A protein surface rich in leucine and phenylalanine poses a particular chemical problem. It offers few polar groups to hold a partner in register, so a binder must recognize it largely by shape while remaining folded and soluble itself. Such a surface, mostly helical, was the site addressed here on a putative colanic acid biosynthesis acetyltransferase from Methylococcaceae. All structures and effects described below came from computation, and none was measured by experiment.

The target had the sequence: MSNDSFEIIPKSRLNGASFSFKNRLKRVLWGFANFLLFRFTPKPFHAWRVFILRCFGAKLGKHCHIYPKAIIWAPWNLEMHDHACLADNVICYSQAKIILYERAIVSQGAHLCTGSHDYNDPDFALFAKPIIIEKDAWICAEGFIGPGVTVSEGAVLGARAVTFKDLLAWHVYTGNPAQAIKQRQIKERC

The starting design, a 65-residue minibinder, was: SLPLSEEQREAVREMMLGIAEAFIDEFGPEEFENIKDFFYARVAAAVGSEEYADRFIERVRRRRQ

Backbone model:
Amino acid sequence: MSNDSFEIIPKSRLNGASFSFKNRLKRVLWGFANFLLFRFTPKPFHAWRVFILRCFGAKLGKHCHIYPKAIIWAPWNLEMHDHACLADNVICYSQAKIILYERAIVSQGAHLCTGSHDYNDPDFALFAKPIIIEKDAWICAEGFIGPGVTVSEGAVLGARAVTFKDLLAWHVYTGNPAQAIKQRQIKERC
Amino acid sequence: SLPLSEEQREAVREMMLGIAEAFIDEFGPEEFENIKDFFYARVAAAVGSEEYADRFIERVRRRRQ
């Protein structure tokens, strides 16, 4: 039906006092919890970090790996399915929903950027669109994913590559802007 | 050691209590005894007083009897 319904958060909703105030309070409390309970934890303590994120509304499946230096803007907008991974120093900029499906891997220093500003709006309006990373997809180190992008099943975004467009399933992309350079050939998956 | 207002300190205390209660609900009070020193240290760090941290732990125990 309306596949574009996720693209734009209306300006009035972003600037609404009631929504803004409640969201700011939640983000402040998450900031304290991140500092006190999340960021300075031993790397193997994935289950503890999963528990903390669930306390703040994240929807997390079994055996997720979430590293302590991952920067999560809003856990209540994060969804990760079984065996998905957020590595150290990933910027999980979840102003809009970010979904990682089964076994999706987001490697160290990558940036999942759901939000930006409209350069043509005299008020410099903020917008945010969801990011979806399908099962078996792999965002390599320091890759950048822009607002509203879907990374299809098995797709690979190469290290330091940048995309503002969807990636095709089982293709490897590289560069800025990212271009498909070959099909992904997995010999054994299980 | 953070310069927090009393209102901010109360908000942090309530957050930590809620997380401790969620932990007990999911893993049981016996598991909380295994990690209570971790919570104690974090409450003391956040509010700058061991006195408040002791009261925090006692509140958690009373609520979850």

The binder met the target with its N-terminal loop and first two helices. The loop and helix 1 covered a strip running from target Leu29 and Phe32 to Phe51 and Phe56, while helix 2 lay against target Leu36, Leu37 and Trp48. Each candidate was made from the running best, initially this design, and compared with it.

## Candidate 1: Tyr52Arg

Tyr52, in helix 3 of the binder, had no steady contact with the target. With Tyr52Arg the design ranked better, and it became the running best. The arginine made no lasting contact either, and binder Met15 lost its packing on target Phe32. The contacts therefore did not explain the gain, although a charged side chain may suit this position in the binder's own fold.

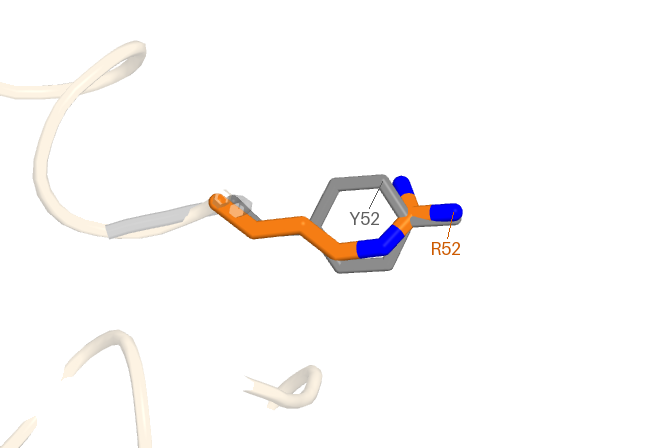
Tyr52Arg, with no target residue near enough to draw; in the close-ups the old side chain is gray, the new one orange and target residues blue. Here and below, any dashes link polar atoms that lie close in one sampled model; the text goes by what most predictions agree on, which may be fewer bonds.

## Candidate 2: Ile19Val/Arg42Leu

Two binder residues changed together in Ile19Val/Arg42Leu. Ile19, in helix 1, had rested against target Leu37, Phe51, Cys55 and Phe56. Arg42, in helix 2, had packed against Leu36 and Leu37 and donated a hydrogen bond to the Leu36 backbone.

The candidate was far inferior by the score, and no reliable binding arrangement emerged. Valine is shorter than isoleucine by a carbon, and leucine lacks arginine's reach and polar tip. This pair alone could not show which loss mattered.

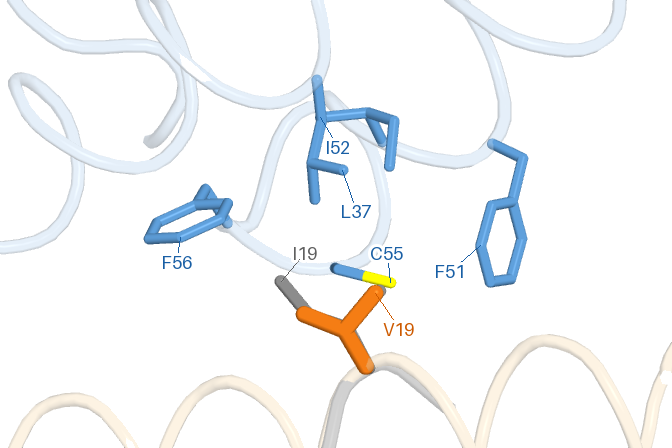
Ile19Val laid onto the earlier design's pose, with target Leu37, Phe51, Ile52, Cys55 and Phe56.

## Candidate 3: Asp25Tyr

Asp25Tyr replaced a helix 1 carboxylate that had no regular partner on the target. The variant ranked far worse and could not be placed on the target with confidence. Since the aspartate had no steady contact to lose, the interface offered no explanation.

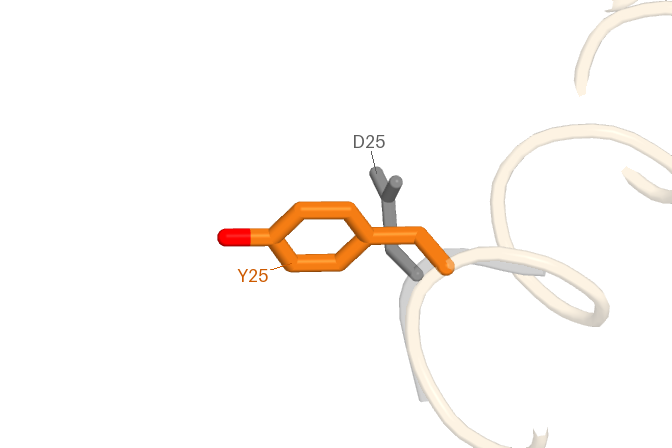
Asp25Tyr, with no target residue close enough to be drawn.

## Candidate 4: Ala45Leu

Binder Ala45, in helix 2, had made no steady contact before the mutation Ala45Leu. The new design was predicted to bind better and took over as the running best. Leu45 just grazed target Phe35 and Leu36. Its longer side chain probably extended the nonpolar interface at an edge that a methyl group could not reach.

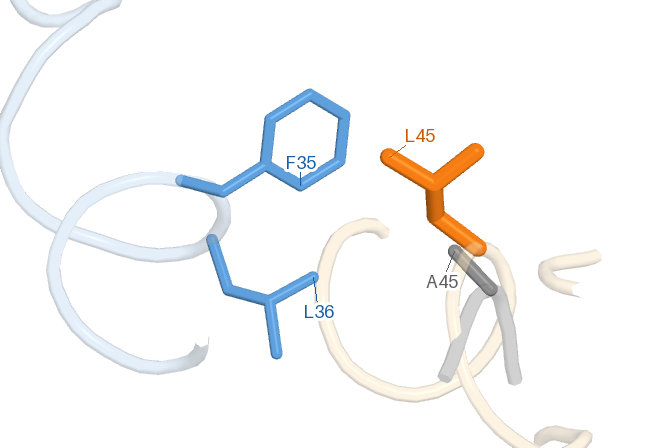
Ala45Leu beside target Phe35 and Leu36.

## Candidate 5: Phe23Leu

Phe23Leu altered a helix 1 residue whose ring lay against target Trp48 and Phe51. This candidate was much inferior by the score, with no dependable pose. Leucine is hydrophobic too, but it is smaller and lacks a flat face, so it probably fitted these aromatic neighbors less well.

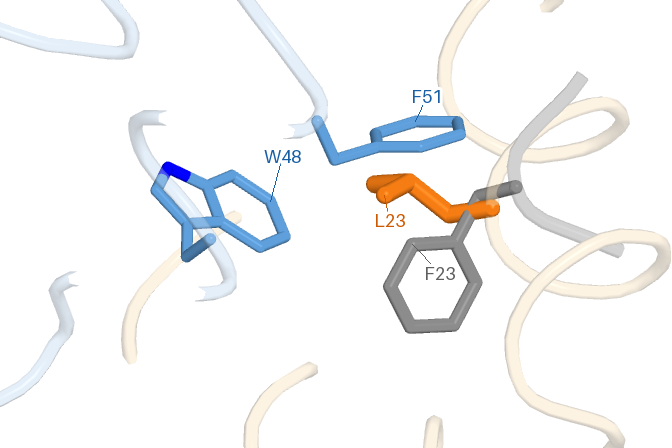
Phe23Leu with target Trp48 and Phe51.

## Candidate 6: Ala11Asp/Phe23Leu

Ala11Asp/Phe23Leu combined the same replacement of the ring facing target Trp48 and Phe51 with a change at binder Ala11, which had brushed target Leu29. The pair ranked far worse, and its position on the target was uncertain. A carboxylate is a poor neighbor for leucine, but Phe23Leu alone had given a similar result, so no separate cost could be assigned to Ala11Asp.

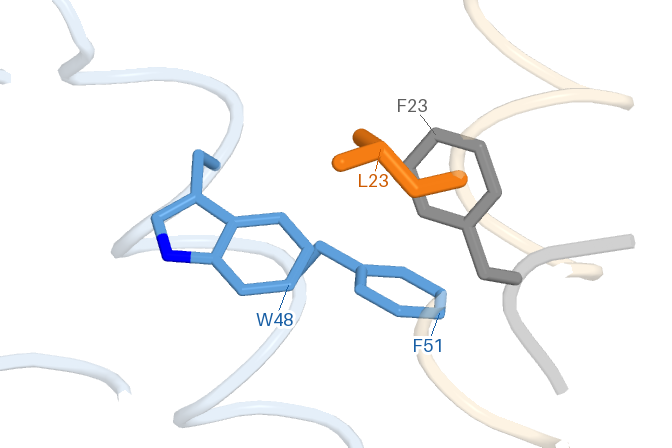
The Phe23Leu mutation of this pair, with target Trp48 and Phe51.

## Candidate 7: Arg42Leu

Arg42Leu was next made alone. In the running best, binder Arg42 lay across target Leu36 and Leu37, though without a steady hydrogen bond. Predicted binding was far worse, and no credible pose was found.

The long, flexible arginine chain may have fitted over the leucines in a way that a short, branched one could not, while keeping its tip available to water or backbone carbonyls. This mutation could have accounted for candidate 2 by itself, leaving the effect of Ile19Val unresolved.

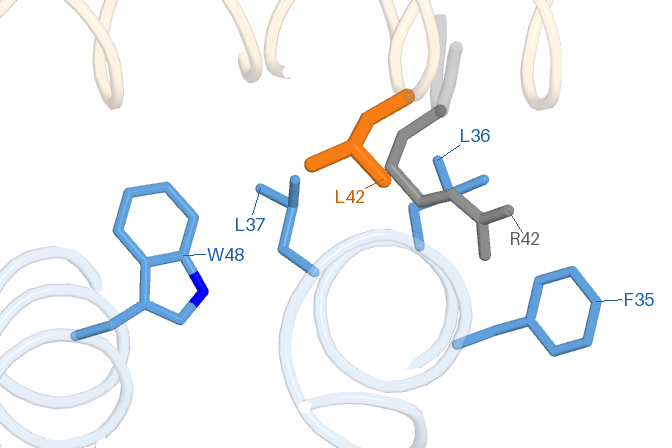
Arg42Leu laid onto the earlier design's pose, with target Phe35, Leu36, Leu37 and Trp48.

## Candidate 8: Phe39Ser

Binder Phe39, in helix 2, had packed against target Leu37. The Phe39Ser variant ranked far below the running best and had no well-defined placement. Exchanging a large ring for a small hydroxyl-bearing group probably left a gap at the interface, and may also have loosened the packing between the binder's helices.

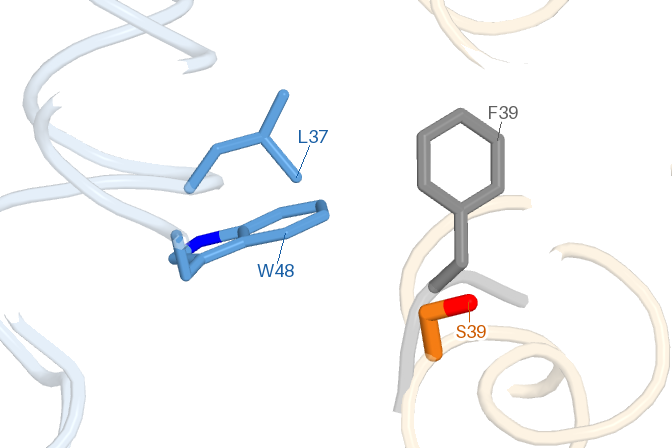
Phe39Ser laid onto the earlier design's pose, with target Leu37 and Trp48.

## Candidate 9: Ala46Met

Ala46Met lengthened a helix 2 side chain that already touched target Leu36. By the score, the result was far inferior.

Met46 still met Leu36, but the binder shifted. Its Leu4 and Val12 left target Phe32, and its Met15 left Leu29. New contacts formed from binder Ile19, Phe23 and Glu26 to target Trp48, Ala47 and Arg54, respectively. Methionine was probably too long for the available space and pried one end of the interface away.

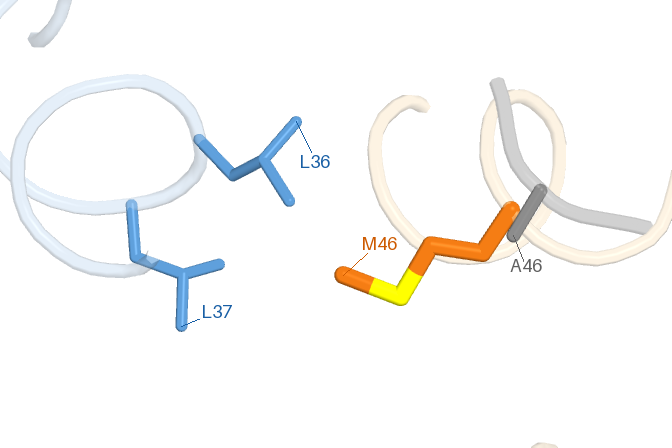
Ala46Met with target Leu36 and Leu37, the old binder laid onto the new pose.

## Candidate 10: Ile19Arg

Ile19Arg placed a charged group at the binder position surrounded by target Leu37, Phe51, Cys55 and Phe56. The candidate was predicted to bind far worse, and no trustworthy complex was obtained. Burying a guanidinium group there would strip away its water without supplying a countercharge, a likely reason for the result.

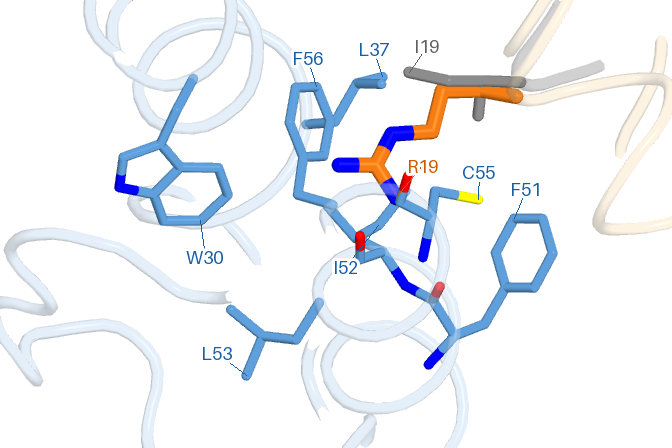
Ile19Arg laid onto the earlier design's pose, with target Trp30, Leu37, Phe51, Ile52, Leu53, Cys55 and Phe56.

## Candidate 11: Leu2Tyr

In the binder's N-terminal loop, Leu2 had leaned on target Phe32. Leu2Tyr ranked worse. The tyrosine kept no steady contact with the target, which suggested that its rigid, polar-tipped ring could not settle where leucine had. An aromatic partner on the target was evidently no guarantee that an aromatic residue would fit.

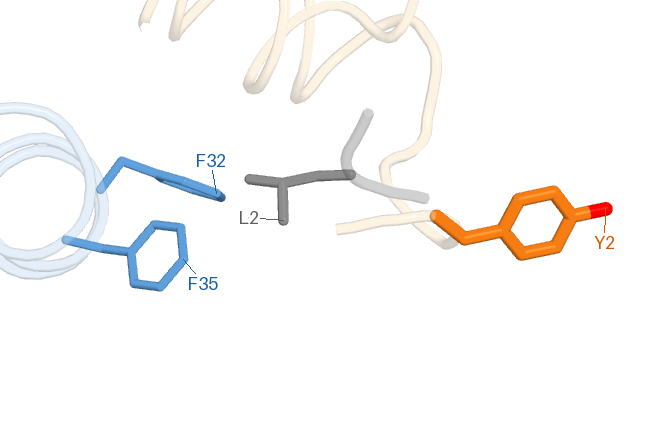
Leu2Tyr near target Phe32 and Phe35.

## Candidate 12: Arg13Leu/Arg64Met

Arg13Leu/Arg64Met replaced binder arginines in helices 1 and 3, neither in steady contact with the target. The double mutant was superior by the score and became the running best.

Neither new residue gained a lasting contact. Elsewhere, binder Phe38 picked up target Leu37, and Phe39 moved from Leu37 to Trp48. An indirect effect on helix packing or overall charge was possible, but neither mutation could be credited individually.

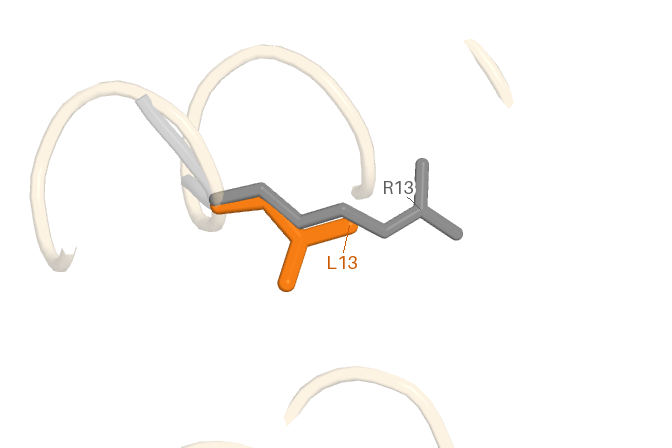
The Arg13Leu mutation of this pair, with no target residue close enough to be drawn.

## Candidate 13: Ile19Met/Phe38Tyr

Ile19Met/Phe38Tyr changed two interface residues of the binder. Ile19 had contacted target Leu37, Phe51 and Phe56, and Phe38 had contacted Leu37 and Trp48. The candidate ranked far worse.

Met19 kept Leu37 and Phe56 and reached Ile52 and Cys55, but lost Phe51. Tyr38 gave up both former partners for Thr41 and a hydrogen bond to the Leu36 backbone. Binder Arg42 also bonded to the target's Phe35 backbone, and Phe39 regained Leu37, while Met15 lost Phe56. The added hydrogen bonds apparently did not repay the lost aromatic packing, although the two mutations could not be judged separately.

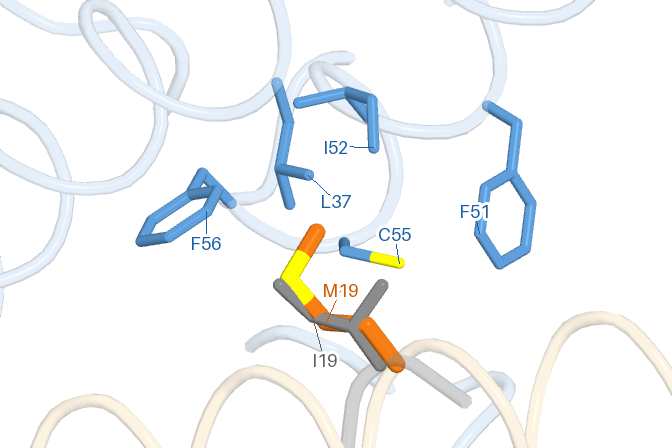
The Ile19Met mutation of this pair, with target Leu37, Phe51, Ile52, Cys55 and Phe56.

## Candidate 14: Asp25Tyr

Asp25Tyr was tried on the updated running best, where binder Asp25 still had no steady target contact. This time the ranking was essentially unchanged, and the mutation was not kept. Tyr25 formed a hydrogen bond to target Ser12, outside the main site, with no evident net benefit. The contrast with candidate 3 suggested that the effect depended on the rest of the binder.

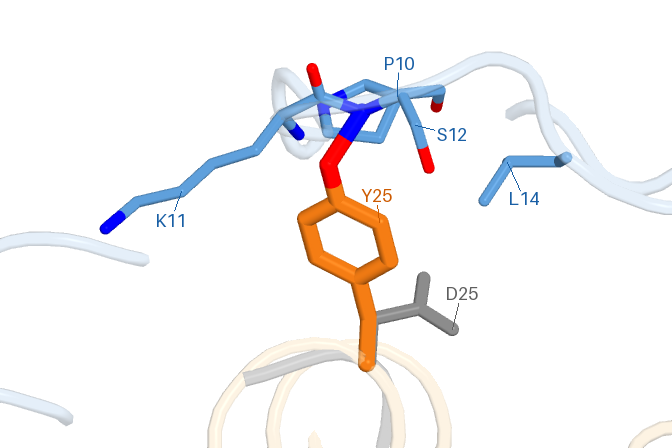
Asp25Tyr with target Pro10, Lys11, Ser12 and Leu14, the old binder laid onto the new pose.

## Candidate 15: Ala46Val

Ala46Val added two methyl groups to the binder residue resting on target Leu36. The design was predicted to bind better and was adopted as the running best.

Val46 retained Leu36, which binder Met16 now reached as well. Phe38 exchanged target Leu37 for Thr41, Phe39 regained Leu37, and Ile19 lost Phe56. Taken with the methionine variant, this suggested room for a compact increase in bulk but not for a long side chain.

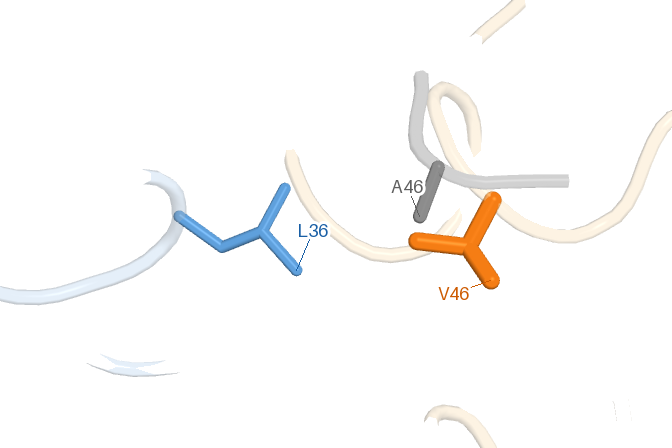
Ala46Val against target Leu36.

## Candidate 16: Phe23Leu

Phe23Leu was made in this newer background, where binder Phe23 still lay against target Trp48 and Phe51. It was inferior by the score, though less severely than before.

Leu23 kept both partners. However, binder Met16 lost target Leu36 and Leu37, and Phe39 lost Leu37, while Ile19 regained Phe56 and Phe38 regained Leu37. The intervening mutations may have helped preserve the pose, but leucine again seemed a poorer fit than the ring.

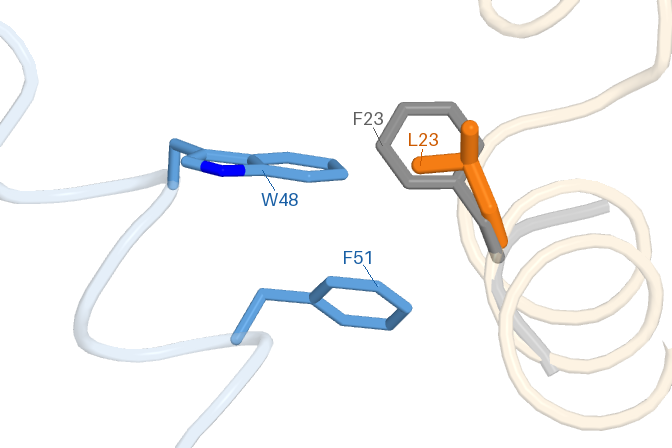
Phe23Leu alongside target Trp48 and Phe51.

## The final design

The best design overall was candidate 15, carrying Arg13Leu/Ala45Leu/Ala46Val/Tyr52Arg/Arg64Met. It ranked far better than the starting design, and its interface was predicted with confidence.

Its sequence was: SLPLSEEQREAVLEMMLGIAEAFIDEFGPEEFENIKDFFYARVALVVGSEERADRFIERVRRRMQ

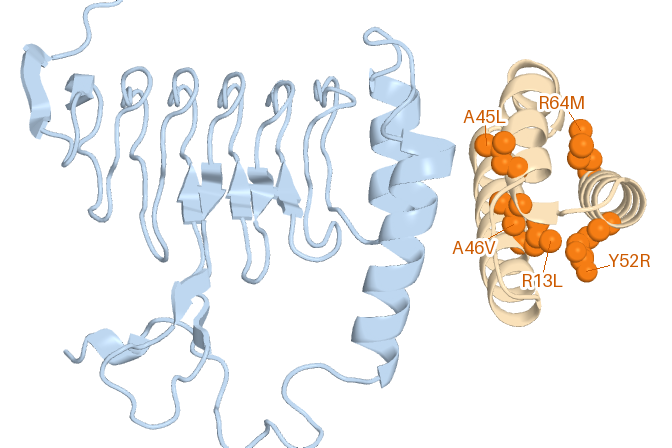
The final complex, with the target in pale blue, the binder in pale orange and side chains that differ from the start as orange spheres.

The predictions favored a continuous, closely fitted nonpolar face. At its center, binder position 19 suited isoleucine, which met target Leu37, Phe51 and Cys55. Position 23 favored an aromatic ring against Trp48 and Phe51, and position 39 a large hydrophobic group against Leu37. Ala22, Phe27, Ile35 and Phe38 completed the cover of the target's Trp48 and Phe51. At the other end, binder Leu2, Leu4, Val12 and Met15 covered target Phe35, Phe32, Leu29, Ala33 and Phe56.

Around target Leu36, the predictions favored leucine at binder position 45 and compact valine at 46, alongside Met16. They also favored arginine at 42, which in the final design packed against Leu36 and Leu37 and hydrogen-bonded to the backbone of Leu36 and Phe40. They disfavored charge at 19, smaller side chains at 23 and 39, leucine at 42, a long chain at 46 and tyrosine at 2. Added hydrogen bonds did not by themselves improve the ranking, and the gains from mutations outside the interface supplied no clear rule.